The target is a DUF3775 domain-containing protein from Hyphomicrobiales.

Target sequence: MENTMTELAELGIATRKVCFILSKARQFDAKEGVTDPGSGSNAIDDGMVDVLEDDRSDPVEQELKSFIQDLDIDEQVDLVALAWLGRGDGAIGDWSRLQSDARYAHNTRTAAYLMGLPLLADYLAEGLSLFGESCEDFDAE

Starting minibinder sequence: PPPPRWEIMAALIRMIYRFLLRIVRERARETGDPAEVRALYERAKEIIRELSKGPQPFEDDEEAQ

Predicted starting complex, target first:
């Protein structure tokens, strides 16, 4: 009872690119005040006006959106599949199915979709971990 | 045509998350227990994760053409 193990899941987007996206997503979350509420940061709590009439011209948001849009389509597909993997839609053994689903769903709104996920950074970190990768070496810069 | 259902669901889930975080922040102002606030925050994230799971764009086709 042996399957073809030599074709195990392979992530087609470089870990460094995922880590850059993860870092920017955390910066965006901190700026929008959607991070750990126990940190005591509350000067931005009255951001209801920003939510209702925000013109989406935030430089951090635009940088992240442009970076994702400039990825190859195959990289964008794997980024979405990675986020879904980290979200818990499947186990690592489901990677090929997640890739196929992401490719089927791919369109010009992929960057907007990803940036709309409130837990994107958490999903990417968990997904990388399932591939045995982390952003520990990437850090900060 | 209208946006795909997954885009609509993602927007709704983001709104729900912001609402849950507002509740957690209000509770944080009322309690002196940081562990309680962290637990509520983690619970809010778990709720969002569970709401986010589910229909792949392809599986959300009950109205399939």
């Amino acid at each position: 009872m042996e399957n073809t193990m030599t074709e195990l899941a392979e992530l087609g987007i470089a870990t460094r690119k995922v880590c850059f996206i993860l870092s920017k997503a955390r910066q965006f979350d901190a700026k929008e005040g959607v991070t750990d509420p126990g940190s005591g940061s509350n000067a931005i709590d009255d951001g209801m006006v920003d939510v209702l009439e925000d013109d989406r011209s935030d430089p951090v948001e635009q940088e992240l959106k442009s970076f994702i849009q400039d990825l190859d389509i195959d990289e964008q597909v794997d980024l979405v599949a990675l986020a879904w993997l980290g979200r818990g839609d499947g186990a690592i053994g489901d990677w090929s199915r997640l890739q196929s689903d992401a490719r089927y769903a791919h369109n010009t709104r992929t960057a907007a979709y990803l940036m709309g996920l409130p837990l994107l950074a958490d999903y990417l970190a968990e997904g990388l971990s399932l591939f045995g990768e982390s952003c520990e070496d990437f850090d900060a810069e | 045509p209208p946006p795909p259902r997954w885009e609509i669901m993602a927007a709704l889930i983001r709104m729900i998350y912001r609402f849950l975080l507002r509740i957690v922040r209000e509770r944080a102002r009322e309690t002196g227990d940081p562990a309680e606030v962290r637990a509520l925050y983690e619970r809010a994230k778990e709720i969002i994760r569970e709401l986010s799971k589910g229909p792949q764009p392809f599986e959300d086709d009950e109205e399939a053409q």

All structures and binding outcomes here are computed predictions, not measurements.

Hypothetically, would E7Q + K45T make the starting binder worse at binding the target or better?

Result: Worse, by prediction, so the starting design remains the incumbent, the best so far. The binder's E7, on helix 1, only grazes target R109, while K45, on helix 2, rests against target L119 and forms a salt bridge with D122. The candidate cannot be placed reliably on the target. Losing the salt bridge is a plausible cause, but the edits are not separated.

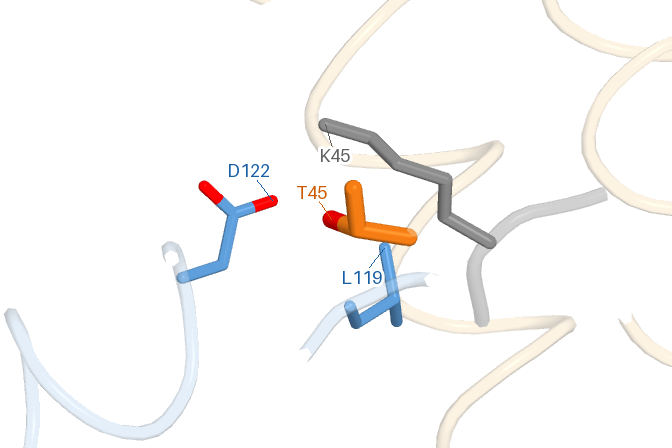
K45T beside target L119 and D122, with the old side chain gray, the new one orange and target residues blue. Throughout, dashed lines are the polar contacts of just the one model drawn; the text counts only contacts that most of the models share.

Is the L21I candidate predicted to be worse at binding than the incumbent?

Result: No, it is about equivalent, and the incumbent stays. Leucine and isoleucine both meet target V34 from helix 1, as suits similar hydrophobic side chains. New contacts elsewhere, including a hydrogen bond from binder Q56 to target R87, bring no clear benefit.

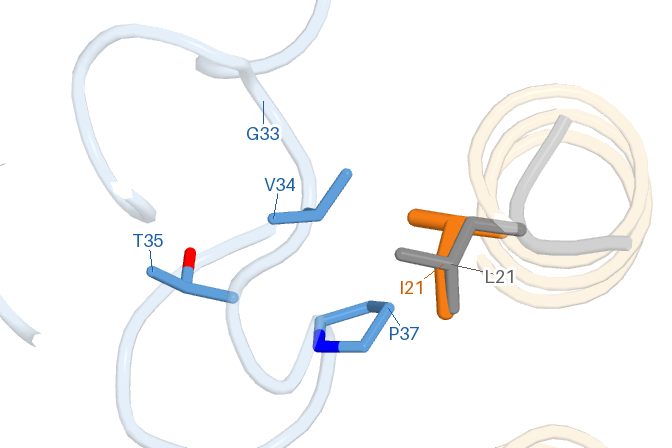
L21I beside target G33, V34, T35 and P37.

Could Y41H + I48M cost the binder some of its grip?

Result: Yes, the predicted grip loosens greatly, and both edits are dropped. In the incumbent's helix 2, Y41 lies against target D36 and P37, and I48 against target P118 and L119. The candidate has no dependable pose, and either edit could be disturbing the fit.

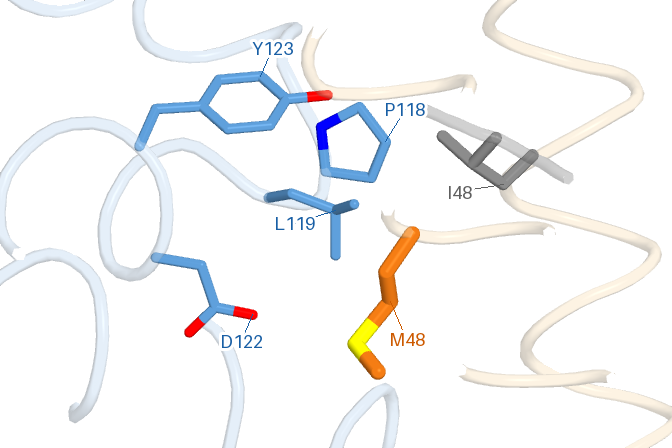
I48M, overlaid on the earlier design's pose, with target P118, L119, D122 and Y123.

After A10F, does the binder bind more or less avidly?

Result: More avidly, the prediction says, and this candidate becomes the incumbent. Alanine on helix 1 scarcely reaches target G116, whereas phenylalanine covers Y113, G116, L117 and P118. The large ring probably fills space that alanine leaves empty. Binder R14 also gains contact with target P118 and a hydrogen bond to the L117 backbone.

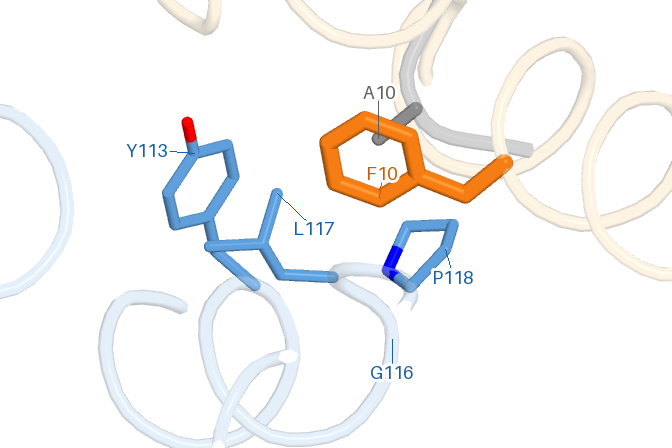
A10F beside target Y113, G116, L117 and P118.

Is the F10R + Y41L candidate expected to bind more tightly than the incumbent?

Result: No, far less tightly, so it is discarded. The binder gives up the F10 ring on the patch around target Y113 and the Y41 ring on target D36 and P37, and no convincing pose emerges. Charged arginine may suit the former patch poorly, though this pair alone cannot assign blame.

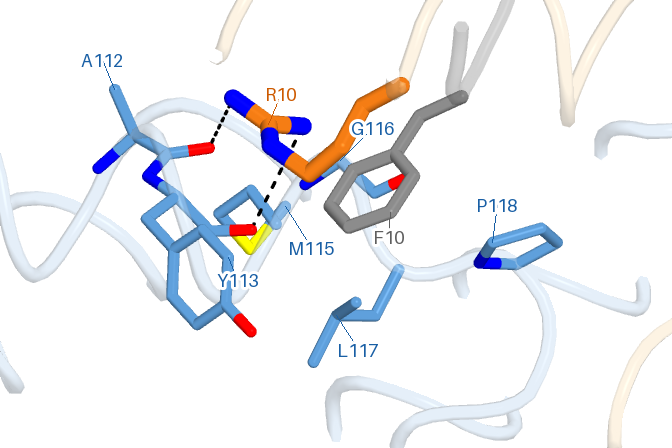
F10R beside target A112, Y113 and M115 through P118.

Would R22Q make the binder worse at binding or better?

Result: Neither, as modelled, and the edit is not kept. Neither arginine nor glutamine at this helix 1 position touches the target steadily, which likely explains the indifference.

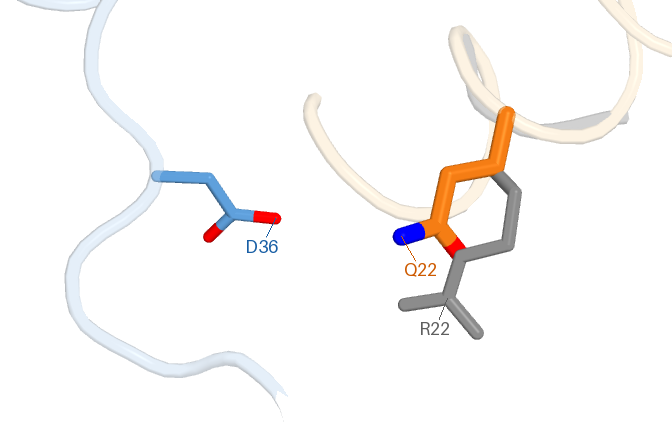
R22Q, with the old binder overlaid on the new pose, and target D36.

Is the R14W candidate worse at binding than the incumbent?

Result: No, predicted binding is about equivalent, so R14 stays. From helix 1, this arginine forms a salt bridge with target D29, hydrogen-bonds to the backbone of M115, G116 and L117, and touches P118. Tryptophan keeps the G116 bond and P118 contact and adds target V34, possibly trading polar contacts for hydrophobic ones.

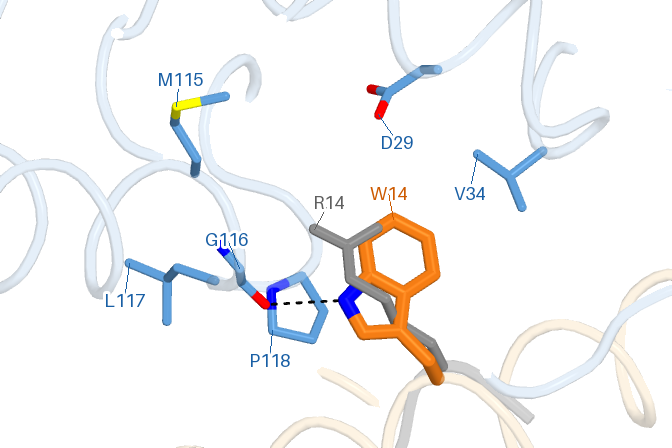
R14W beside target D29, V34 and M115 through P118.

Could F10A + Q56E weaken the binder's hold?

Result: Yes, the computed hold loosens, and the incumbent stands. Alanine only brushes target Y113 and G116, and binder R14 loses its bonds to the target's G116 and L117 backbone. In the binder's loop, where Q56 has no lasting contact, glutamate forms a salt bridge with target R87 but sits near the like charge of D89. Losing the ring fits the earlier A10F result, and repulsion may contribute.

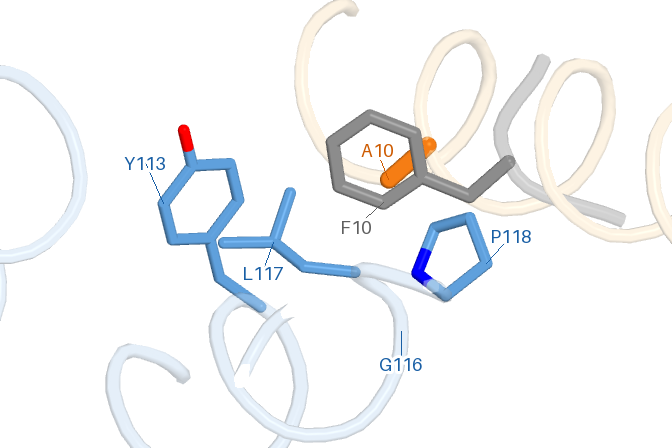
F10A beside target Y113, G116, L117 and P118.

After K53Y, is binding more or less avid?

Result: Less avid, by prediction, so K53 is retained. Both side chains lie against target R87 and G88 from the binder's loop, but binder R49 loses a hydrogen bond to the R87 backbone. That loss may matter, as may removing a positive charge near target D89.

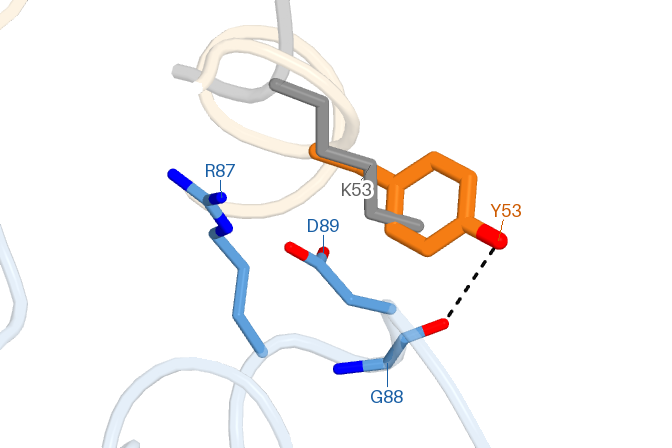
K53Y beside target R87, G88 and D89.

Does the Y17R + Y41I candidate bind more tightly than the incumbent?

Result: No, it is predicted to bind less tightly and is set aside. Y17 on helix 1 nestles against target V34 and L119, whereas arginine pairs with target D29 instead. Isoleucine at 41 loses touch with target D36 and P37, and binder R14 with target L117 and P118. The new salt bridge apparently cannot repay the combined losses.

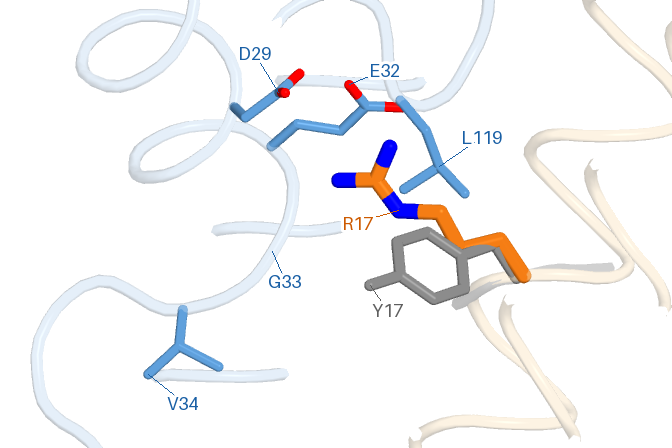
Y17R beside target D29, E32, G33, V34 and L119.

Hypothetically, would R14Q make binding worse or better?

Result: Neither, in the prediction, and the incumbent is unchanged. Glutamine merely skims target P118, giving up the D29 salt bridge and the backbone hydrogen bonds. The contacts do not explain this tolerance, but together with R14W it suggests that arginine's network contributes less than its appearance implies.

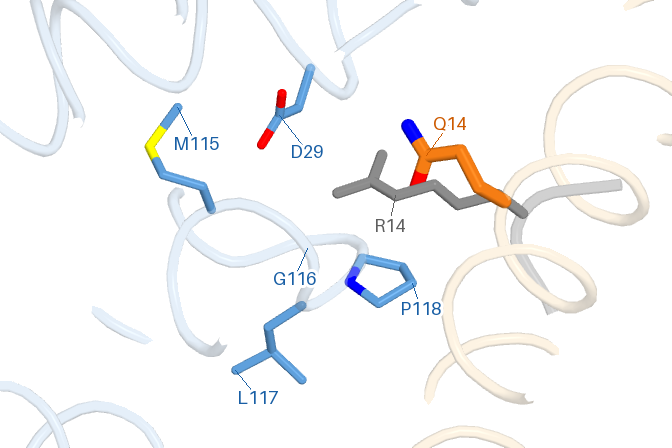
R14Q beside target D29 and M115 through P118.

Is the I48T candidate a worse binder than the incumbent?

Result: No, it is computed to be about equivalent, and I48 stays. The smaller threonine, also branched, still meets target L119, which may be all this position needs. Binder R14 adds a salt bridge with target E32 without evident advantage.

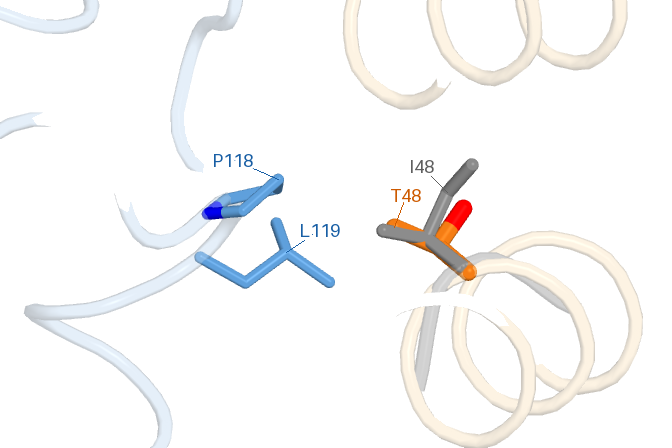
I48T beside target P118 and L119.

Could F58N cost the binder some of its grip?

Result: No, the predicted grip tightens greatly, making this the incumbent. Phenylalanine in the binder's loop leans on target A105. Asparagine keeps that contact, and its amide hydrogen-bonds to the target's Y104 backbone. The backbones of binder P55 and P57 also gain hydrogen bonds to target Y113 and N107, respectively, suggesting that the smaller polar residue helps the whole loop settle.

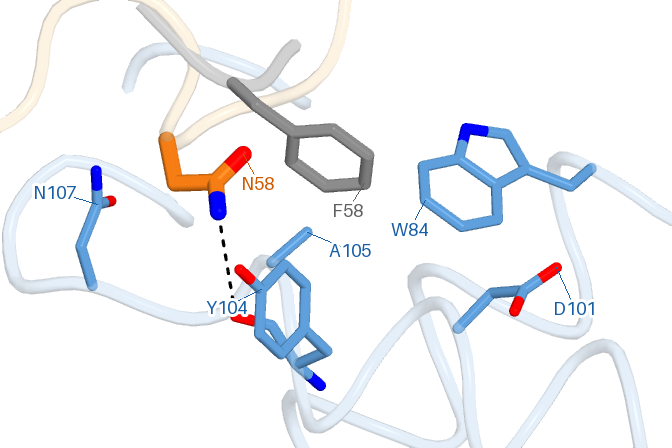
F58N beside target W84, D101, Y104, A105 and N107.

After Y41L + Q56R, does the binder bind more or less avidly?

Result: More avidly, as modelled, and both edits are carried forward. Arginine keeps glutamine's contacts with target W84 and A105 and adds a salt bridge with D101. Leucine abandons target D36 and P37, and binder R25 also leaves P37. Q56R looks the likelier source of the gain, though it is not tested alone. That Y41L is tolerated here casts suspicion on its earlier partner, F10R.

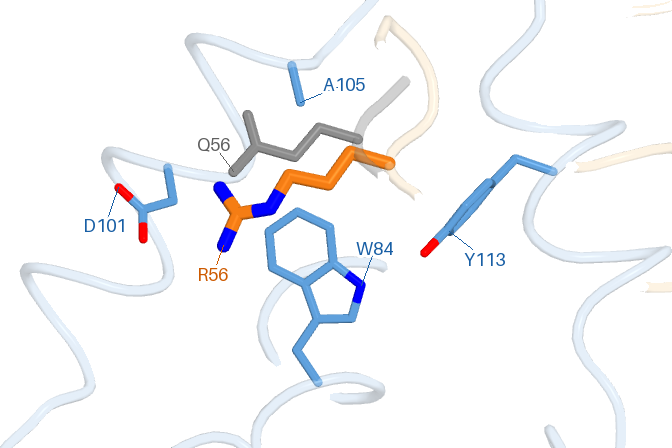
Q56R beside target W84, D101, A105 and Y113.

Is the M15H candidate expected to bind more tightly than the incumbent?

Result: No, about as tightly, and it is not adopted. Neither residue at this helix 1 position makes lasting contact with the target. Elsewhere, binder R25 regains target P37 while binder W6 loses target R109.

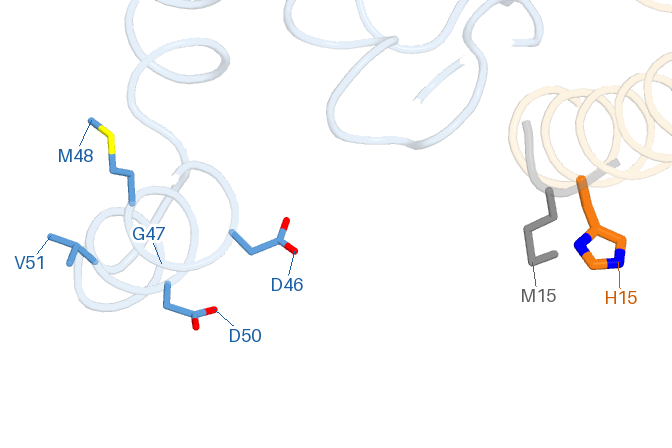
M15H with target D46, G47, M48, D50 and V51.

Would R56K make this binder worse at binding or better?

Result: Neither, by prediction, so R56 remains. Lysine still lies against target W84 and A105 but lacks the D101 salt bridge, while binder V24 and R25 pick up target P37. The bridge itself therefore seems dispensable, although a long, positive side chain may still help.

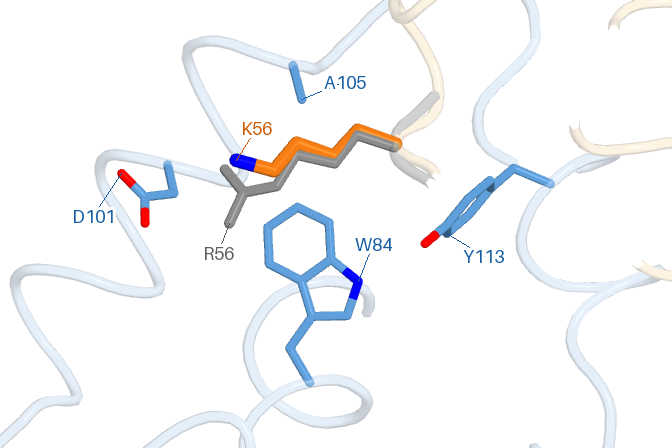
R56K beside target W84, D101, A105 and Y113.

Which design is best overall?

The design carrying A10F + Y41L + Q56R + F58N is predicted to bind far better than the start, with a confidently modelled interface.

Final sequence: PPPPRWEIMFALIRMIYRFLLRIVRERARETGDPAEVRALLERAKEIIRELSKGPRPNEDDEEAQ

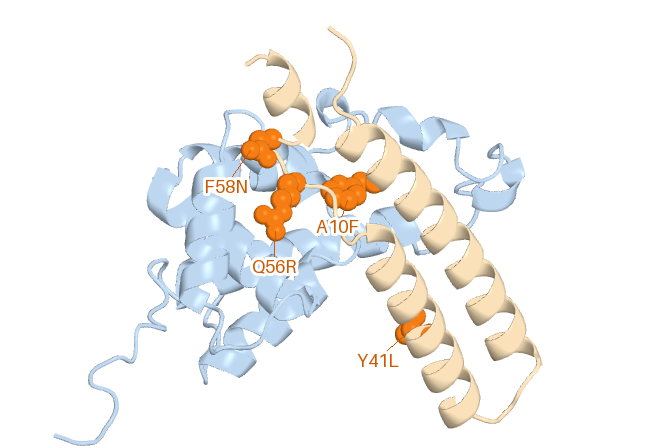
The final complex, with the target pale blue, the binder pale orange and side chains that differ from the start as orange spheres.

What does this target want from a binder?

The predictions favor a large hydrophobic ring at binder position 10, covering target Y113 and G116 through P118, and a small polar asparagine at 58, bonding to the target's Y104 backbone. At 56, arginine or lysine suits the surface around target W84, D101 and A105, though the gain there comes from a paired edit.

The favored design also keeps binder Y17 and K45 against target L119, with K45 paired to target D122, and binder K53 against target R87. Of these, only K53 is tested alone. Binder W6 lies against target Y113 but is never varied. Binder positions 14, 15, 21, 22 and 48 tolerate the single edits tried.

The predictions argue against tyrosine at 53 and alanine at 10. Less certainly, because the edits come in pairs, they disfavor arginine at 10 or 17, threonine at 45 and methionine at 48. Adding a salt bridge does not reliably improve predicted binding, and the clearest gains accompany a filled hydrophobic patch and a hydrogen-bonded loop.